# Side-chain replacements in a minibinder against a DUF3168 protein

A tryptophan on a β-strand was the most distinctive residue of the site, which lay on a DUF3168 domain-containing protein from Staphylococcaceae. The binder was a helical design of 93 residues. All structures and binding changes were computed from a model of each complex, and none was measured.

Target: MRDILMDAYNLIINDEKLMNLVDKKNIKFNQYPDVKEKMLPYIVLDDYDDPIPEWHADGERISYNYALQVDVIVKASDDYNARKRRNEISNRISEIFRENQIKHKRNLGNEYDKDLALYRSTRRYEAIFYENY

Starting binder: DPEARVWRYRRRYRRIRIEGFEVLVRILRRKRAGEPPDPLLRRLARLGRRALALVRAYHRRHGPYLRRHPELARMSPARARRFFSALFRHAGR

The target's tryptophan, W55, belonged to a largely nonpolar patch with P53 and I62. The site also included an acidic stretch (D46, D47, D49, D50), the N-terminus (M1 to D3) and the segment F29 to Y32. The binder approached mainly through helices 1 and 4. Each variant was compared with the template, the best design up to that point.

## 1. I18W/H90F

Of the starting design and the I18W/H90F variant, the better predicted binder was the variant. In helix 1, I18 had touched target M1 and D3, whereas W18 reached M1, R2 and Y64. In helix 4, F90 gave up the histidine's hydrogen bond to the backbone of target P53 but still covered P53, E54, W55 and I62. Added nonpolar surface at either position may have helped. The variant became the template.

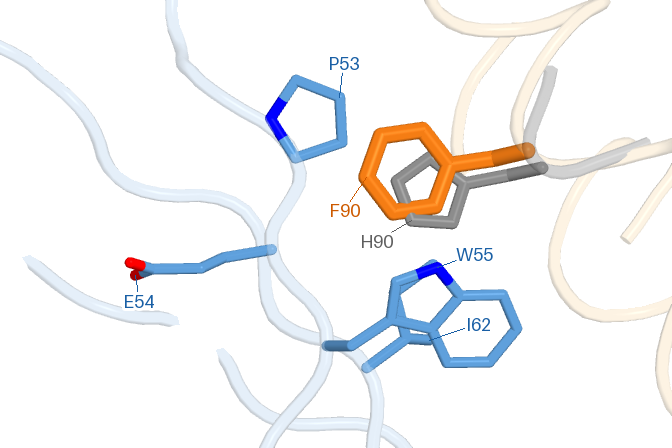
H90F beside target P53, E54, W55 and I62, with the old side chain gray, the new one orange and target residues blue. Each close-up shows one of several predicted models, with close polar atoms joined by dashes; only those that persist from model to model count as bonds in the text.

## 2. P39A/L72R

For this binder, P39A/L72R was predicted to hinder binding. Position 39, in helix 2, had no steady target contact in either form. In helix 3, L72 had rested against target N30, while R72 hydrogen-bonded to its backbone and lay against Y32. Binder R10 lost its salt bridge to target D47, but the contacts did not clearly explain the decline. The template was retained.

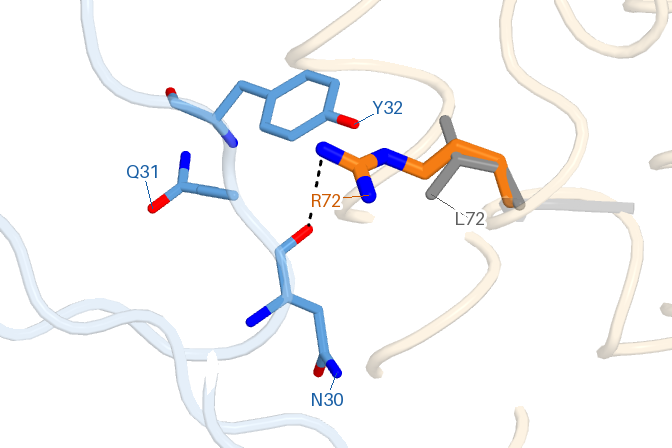
L72R near target N30, Q31 and Y32, with the old binder laid onto the new pose.

## 3. F21A/L72R

F21A/L72R in the binder strengthened predicted binding. F21, in helix 1, had spread over target I62, S63, Y64, F129 and E131, while A21 touched only M1. R72 repeated its contacts from variant 2, and binder R10, R14 and A86 gained contacts with target D47, N30 and P53, respectively. Since L72R had also appeared in a weaker variant, removing the ring was the likelier cause, perhaps because it let the helices seat better. Both replacements were carried forward.

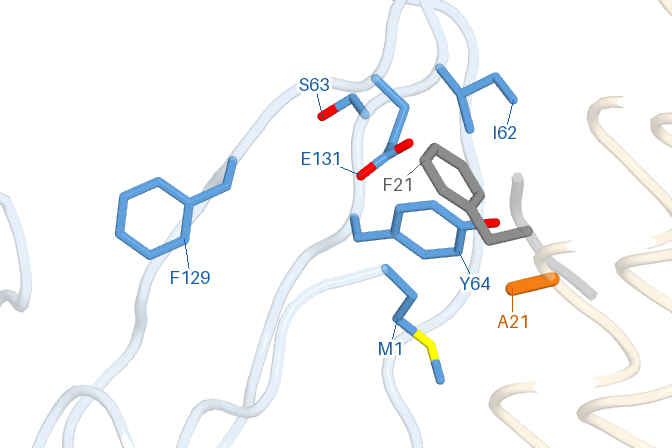
F21A with target M1, I62, S63, Y64, F129 and E131.

## 4. W18D/A21I

Between the template and W18D/A21I, the prediction favored the template by a wide margin. W18 had covered target M1, R2 and D3, but D18 kept only M1. I21 added a contact with target Y64. Placing a carboxylate near target D3 and restoring bulk at position 21 were both plausible costs.

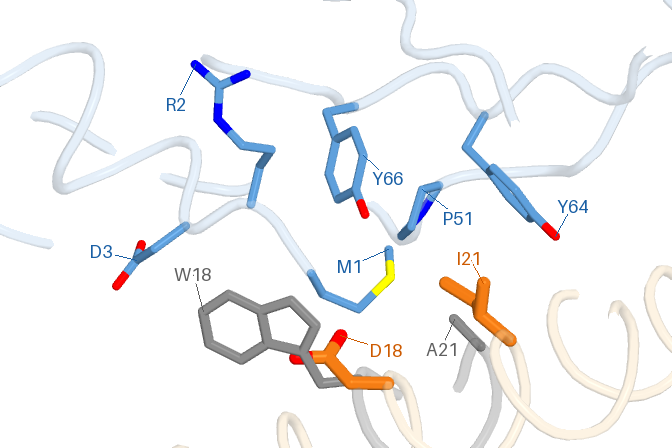
W18D/A21I with target M1, R2, D3, P51, Y64 and Y66.

## 5. A4L/W18F

A4L/W18F was expected to help binding. L4, early in helix 1, grazed target Q31, where alanine had made no steady contact. F18 preserved the contacts with target M1, R2 and D3, suggesting that a smaller ring sufficed. Binder R74 also gained a salt bridge to target D46, and F83 reached M1. The pair entered the template, their contributions unresolved.

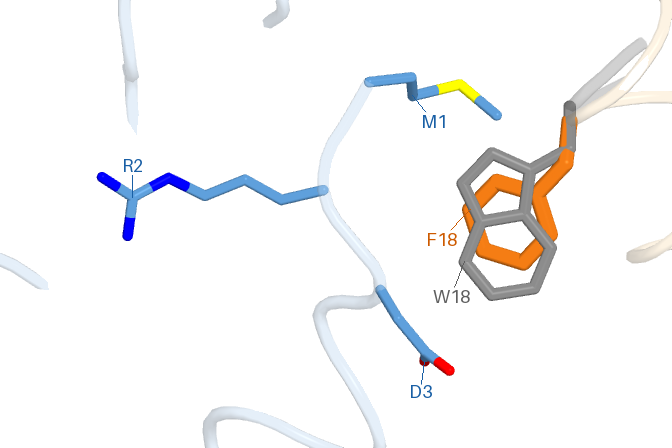
W18F against target M1, R2 and D3.

## 6. E71Q/F83L

E71Q/F83L greatly weakened predicted binding, and the model could not place the variant reliably. E71, in helix 3, had no steady partner, whereas F83, in helix 4, had lain against target M1, D50 and P51. Loss of that broad aromatic face was the more likely cause.

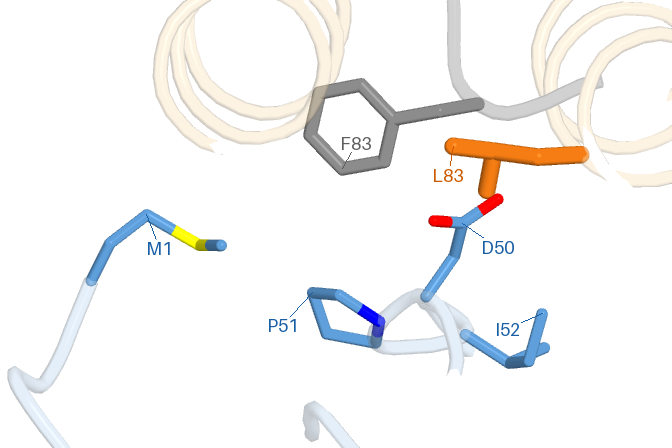
F83L with target M1, D50, P51 and I52.

## 7. F18R/F90H

Of the template and F18R/F90H, the template was by far the better predicted binder. R18 only brushed target M1 and D3, where phenylalanine had made fuller contact. H90 recovered the hydrogen bond to the backbone of target P53 but lost I62. Polar groups apparently substituted poorly for one or both nonpolar rings.

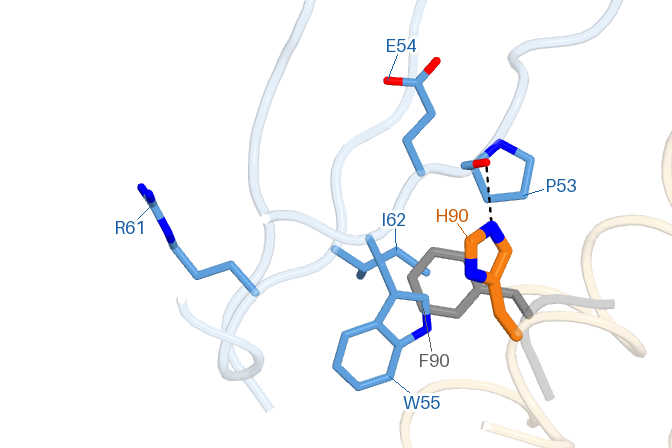
F90H with target P53, E54, W55, R61 and I62.

## 8. R14L/R17K

For this binder, R14L/R17K was computed to hinder binding severely. In helix 1, R14 had touched target L5, hydrogen-bonded to N30 and formed a salt bridge with D47, while R17 had bridged D47 and D50. Neither new residue held a steady contact. Lysine kept the charge, but it lacks the guanidinium group that lets arginine engage several oxygens at once.

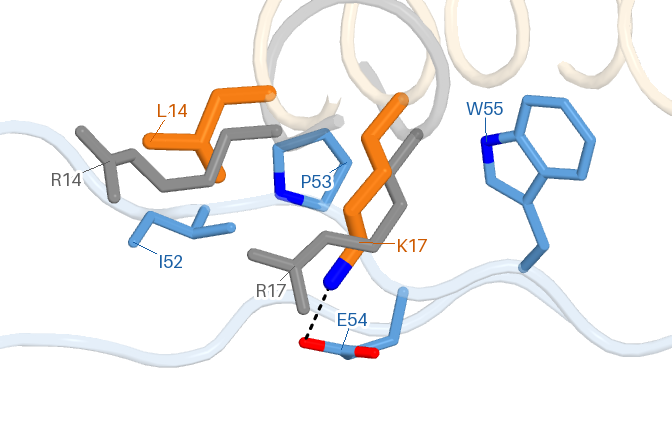
R14L/R17K with target I52, P53, E54 and W55, the old binder laid onto the new pose.

## 9. R17T/L87R

R17T/L87R in the binder sharply weakened predicted binding and left its position on the target uncertain. Threonine could not replace the salt bridges from R17 to target D47 and D50. In helix 4, arginine put a charge where L87 had met the nonpolar ring of target P53. Either change could have been responsible.

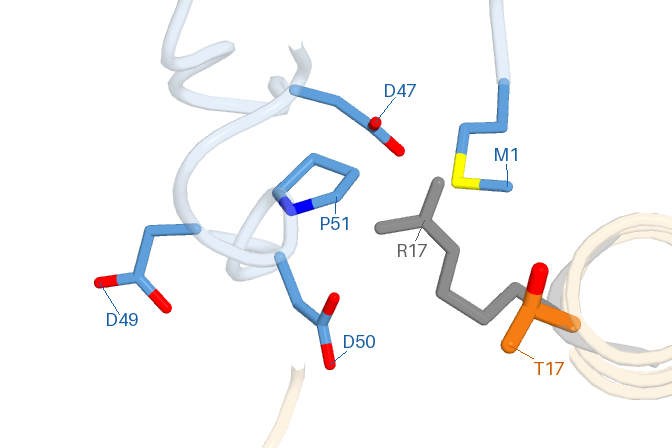
R17T near target M1, D47, D49, D50 and P51, with the variant laid onto the earlier design's pose.

## 10. D1S/H62N/L87F

Against D1S/H62N/L87F, the template was the much better predicted binder, and the variant had no dependable docking position. Binder D1, at the N-terminus, and H62, in helix 2, had made no steady target contacts. Only L87 had done so, with target P53. These contacts did not explain so large a loss.

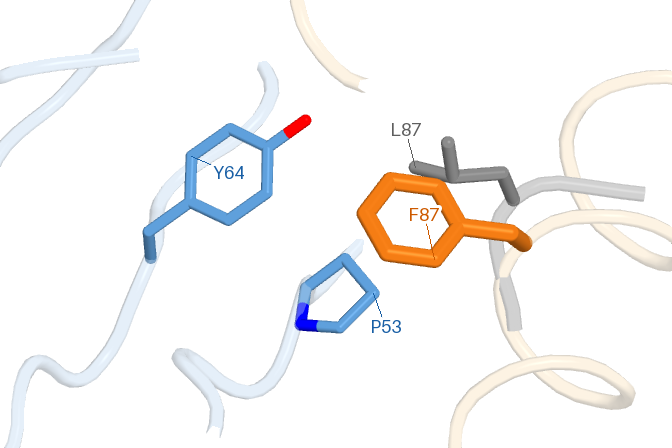
L87F beside target P53 and Y64.

## 11. F18W/A21L/E71Y

F18W/A21L/E71Y was predicted to hinder binding substantially. W18 kept the contacts of F18, and L21 added target Y64. Y71 hydrogen-bonded to target D46 and touched Y48 and Q69, where glutamate had been unengaged. However, binder R10 lost its bonds to target D47, and R72 its bond to N30. As in variant 4, bulk at position 21 may have disturbed the fit.

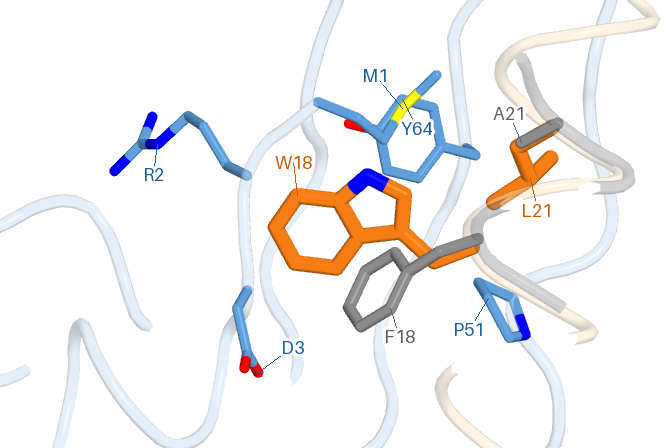
F18W/A21L with target M1, R2, D3, P51 and Y64.

## 12. L4E/F90H

L4E/F90H weakened predicted binding. E4 lost the light contact with target Q31. H90 kept all the neighbors of F90 and hydrogen-bonded to the backbone of target P53, while binder R74 lost its salt bridge to D46. The result again suggested that this hydrogen bond was worth less than a nonpolar ring, although L4E may have contributed.

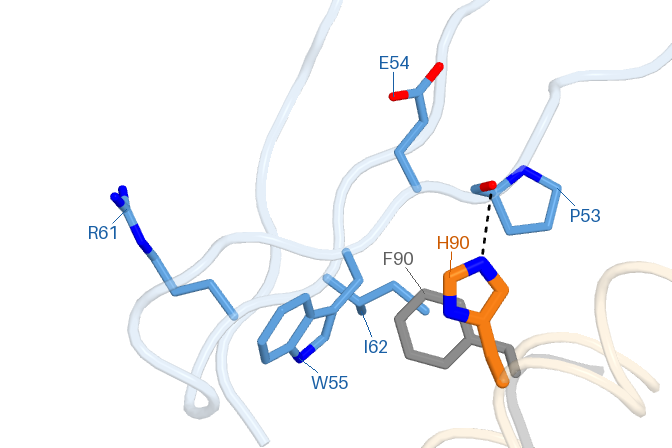
F90H with target P53, E54, W55, R61 and I62.

## 13. D1S/R49A/L87F

Of the template and D1S/R49A/L87F, neither was clearly the better predicted binder. Binder positions 1 and 49 (helix 2) had no steady target contacts before or after. F87 kept target P53 and added Y64, while binder R72 lost N30 and Y32. D1S and L87F were thus tolerated here, which cast suspicion on H62N in variant 10. The template was unchanged.

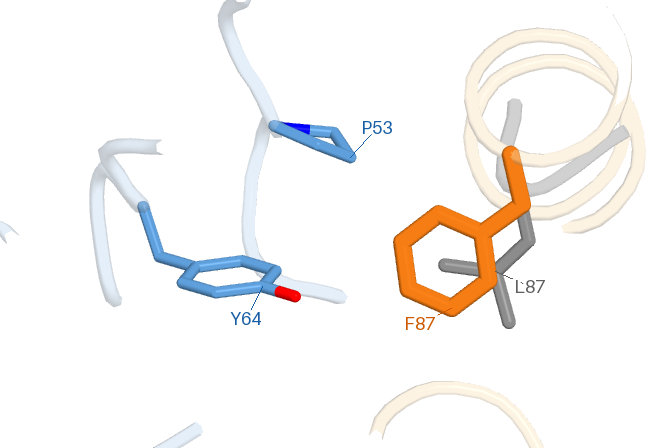
L87F beside target P53 and Y64.

## 14. L4V/R74L/A86G

For this binder, L4V/R74L/A86G was expected to hinder binding greatly, and no reliable complex emerged. L4 had skimmed target Q31. R74, in helix 3, had bonded to target D46 and the backbone of Y48, despite lying near R124, and leucine could form neither bond. Glycine removed the methyl group by which A86 met target P53 and may also have loosened helix 4.

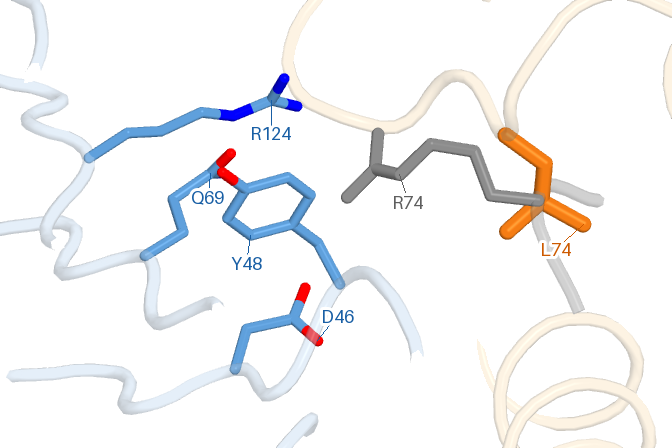
R74L with target D46, Y48, Q69 and R124.

## 15. R72T/F90D

R72T/F90D markedly weakened predicted binding, leaving the pose unresolved. R72 had engaged target N30 and Y32, probably beyond the reach of threonine. Aspartate replaced the ring that had covered target P53, W55 and I62, and its charge would be poorly suited to that patch and to neighboring E54.

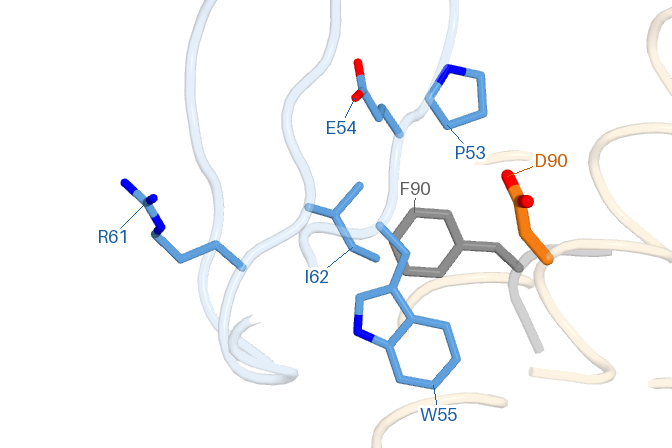
F90D with target P53, E54, W55, R61 and I62.

## 16. F83H/R93I

The prediction strongly favored the template over F83H/R93I, which could not be positioned with confidence. F83 had contacted target M1, D50 and P51, and the C-terminal R93 had lain against W55. Histidine is smaller and more polar than phenylalanine, and isoleucine lacks arginine's charged, flat end, which suits an indole ring. Either loss could have mattered.

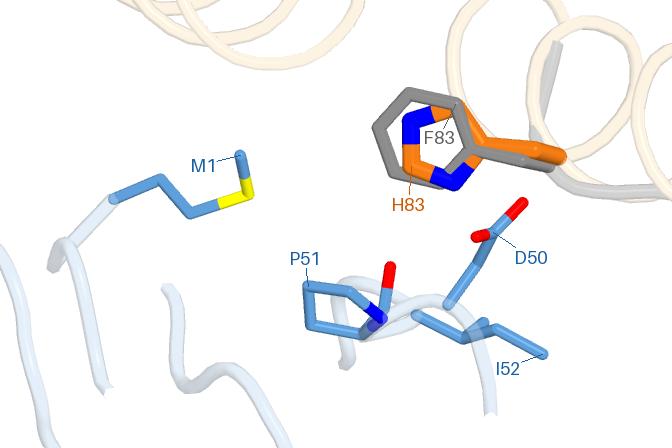
F83H with target M1, D50, P51 and I52.

## 17. R10A/E35R/Y65F

R10A/E35R/Y65F was predicted to help binding. In helix 1, A10 stayed against target N30 but gave up the arginine's salt bridges to D46 and D47 and its backbone hydrogen bond. Binder positions 35 (a loop) and 65 (helix 2) had no steady target contacts in either form. The contacts did not explain the gain, though the R10 bridges were evidently dispensable here. The variant became the template.

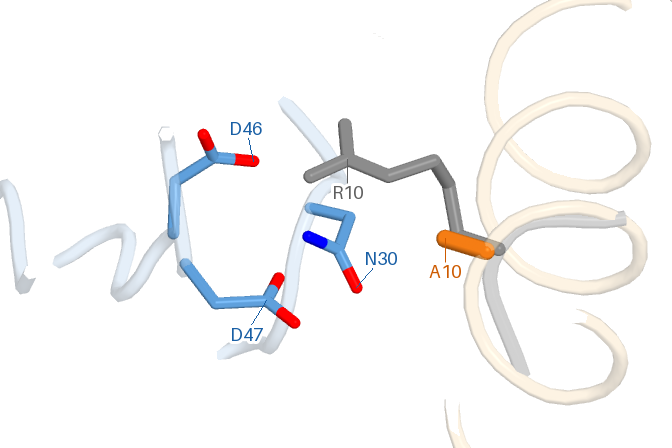
R10A near target N30, D46 and D47.

## 18. W7R/R79T

W7R/R79T in the binder greatly weakened predicted binding, with no trustworthy placement on the target. W7, in helix 1, had rested on target F29 and Q31. R79, in helix 4, had reached target D47, D49 and D50, forming a salt bridge with the last. The variant thus removed an aromatic contact and a complementary charge together.

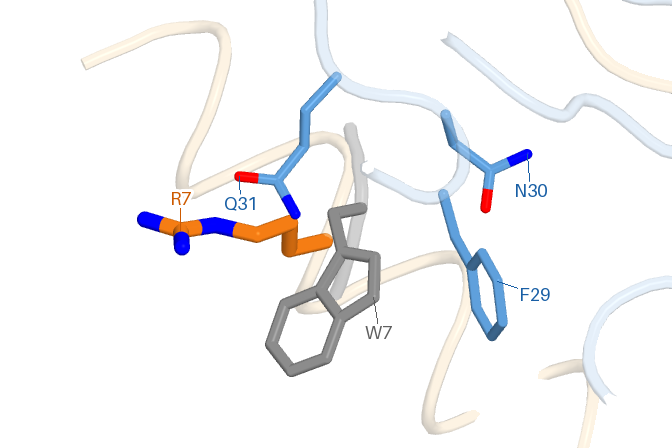
W7R near target F29, N30 and Q31, with the variant laid onto the earlier design's pose.

## 19. L28V/R74F/R82N

Of the template and L28V/R74F/R82N, the far better predicted binder was the template. In helix 1, V28 kept target Y133 but exchanged I62 for W55. F74 removed a like charge near target R124, yet only grazed N30, D46 and Y48. In helix 4, N82 lost the salt bridge to target D49 and merely brushed I52. Reduced positive charge beside the acidic stretch may have outweighed any relief of repulsion.

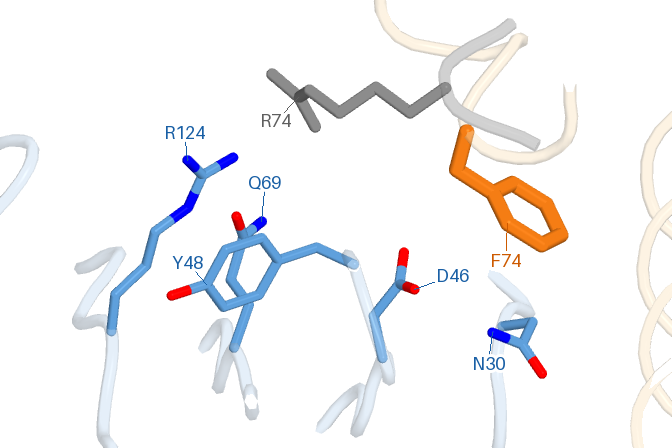
R74F with target N30, D46, Y48, Q69 and R124.

## Final design and requirements of the site

Variant 17 was the best overall, with a confidently modelled interface and far better predicted binding than the starting design. It carried A4L/R10A/I18F/F21A/E35R/Y65F/L72R/H90F.

Final binder: DPELRVWRYARRYRRIRFEGAEVLVRILRRKRAGRPPDPLLRRLARLGRRALALVRAYHRRHGPFLRRHPERARMSPARARRFFSALFRFAGR

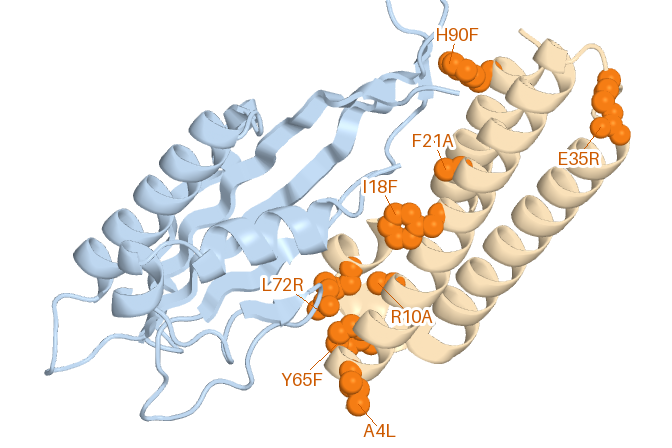
The final complex, with the target pale blue, the binder pale orange and side chains that differ from the start as orange spheres.

Because replacements were always combined, preferences at single positions remained inferences. The predictions favored aromatic binder residues at position 90 against target P53, W55 and I62, at 83 against D50 and P51, at 18 against the N-terminus, and at 7 against F29 and Q31. They favored arginines at binder positions 14, 17, 79 and 82 facing target D47, D49 and D50, and keeping R72 and R74 in helix 3, although R10 was expendable. Small or nonpolar residues completed the fit, with alanine at binder positions 21 and 86 and leucine or phenylalanine at 87.

The predictions disfavored polar or charged residues at binder positions 18 and 90, bulk at 21, and removal of the central arginines. Additional contacts alone did not reliably improve predicted binding.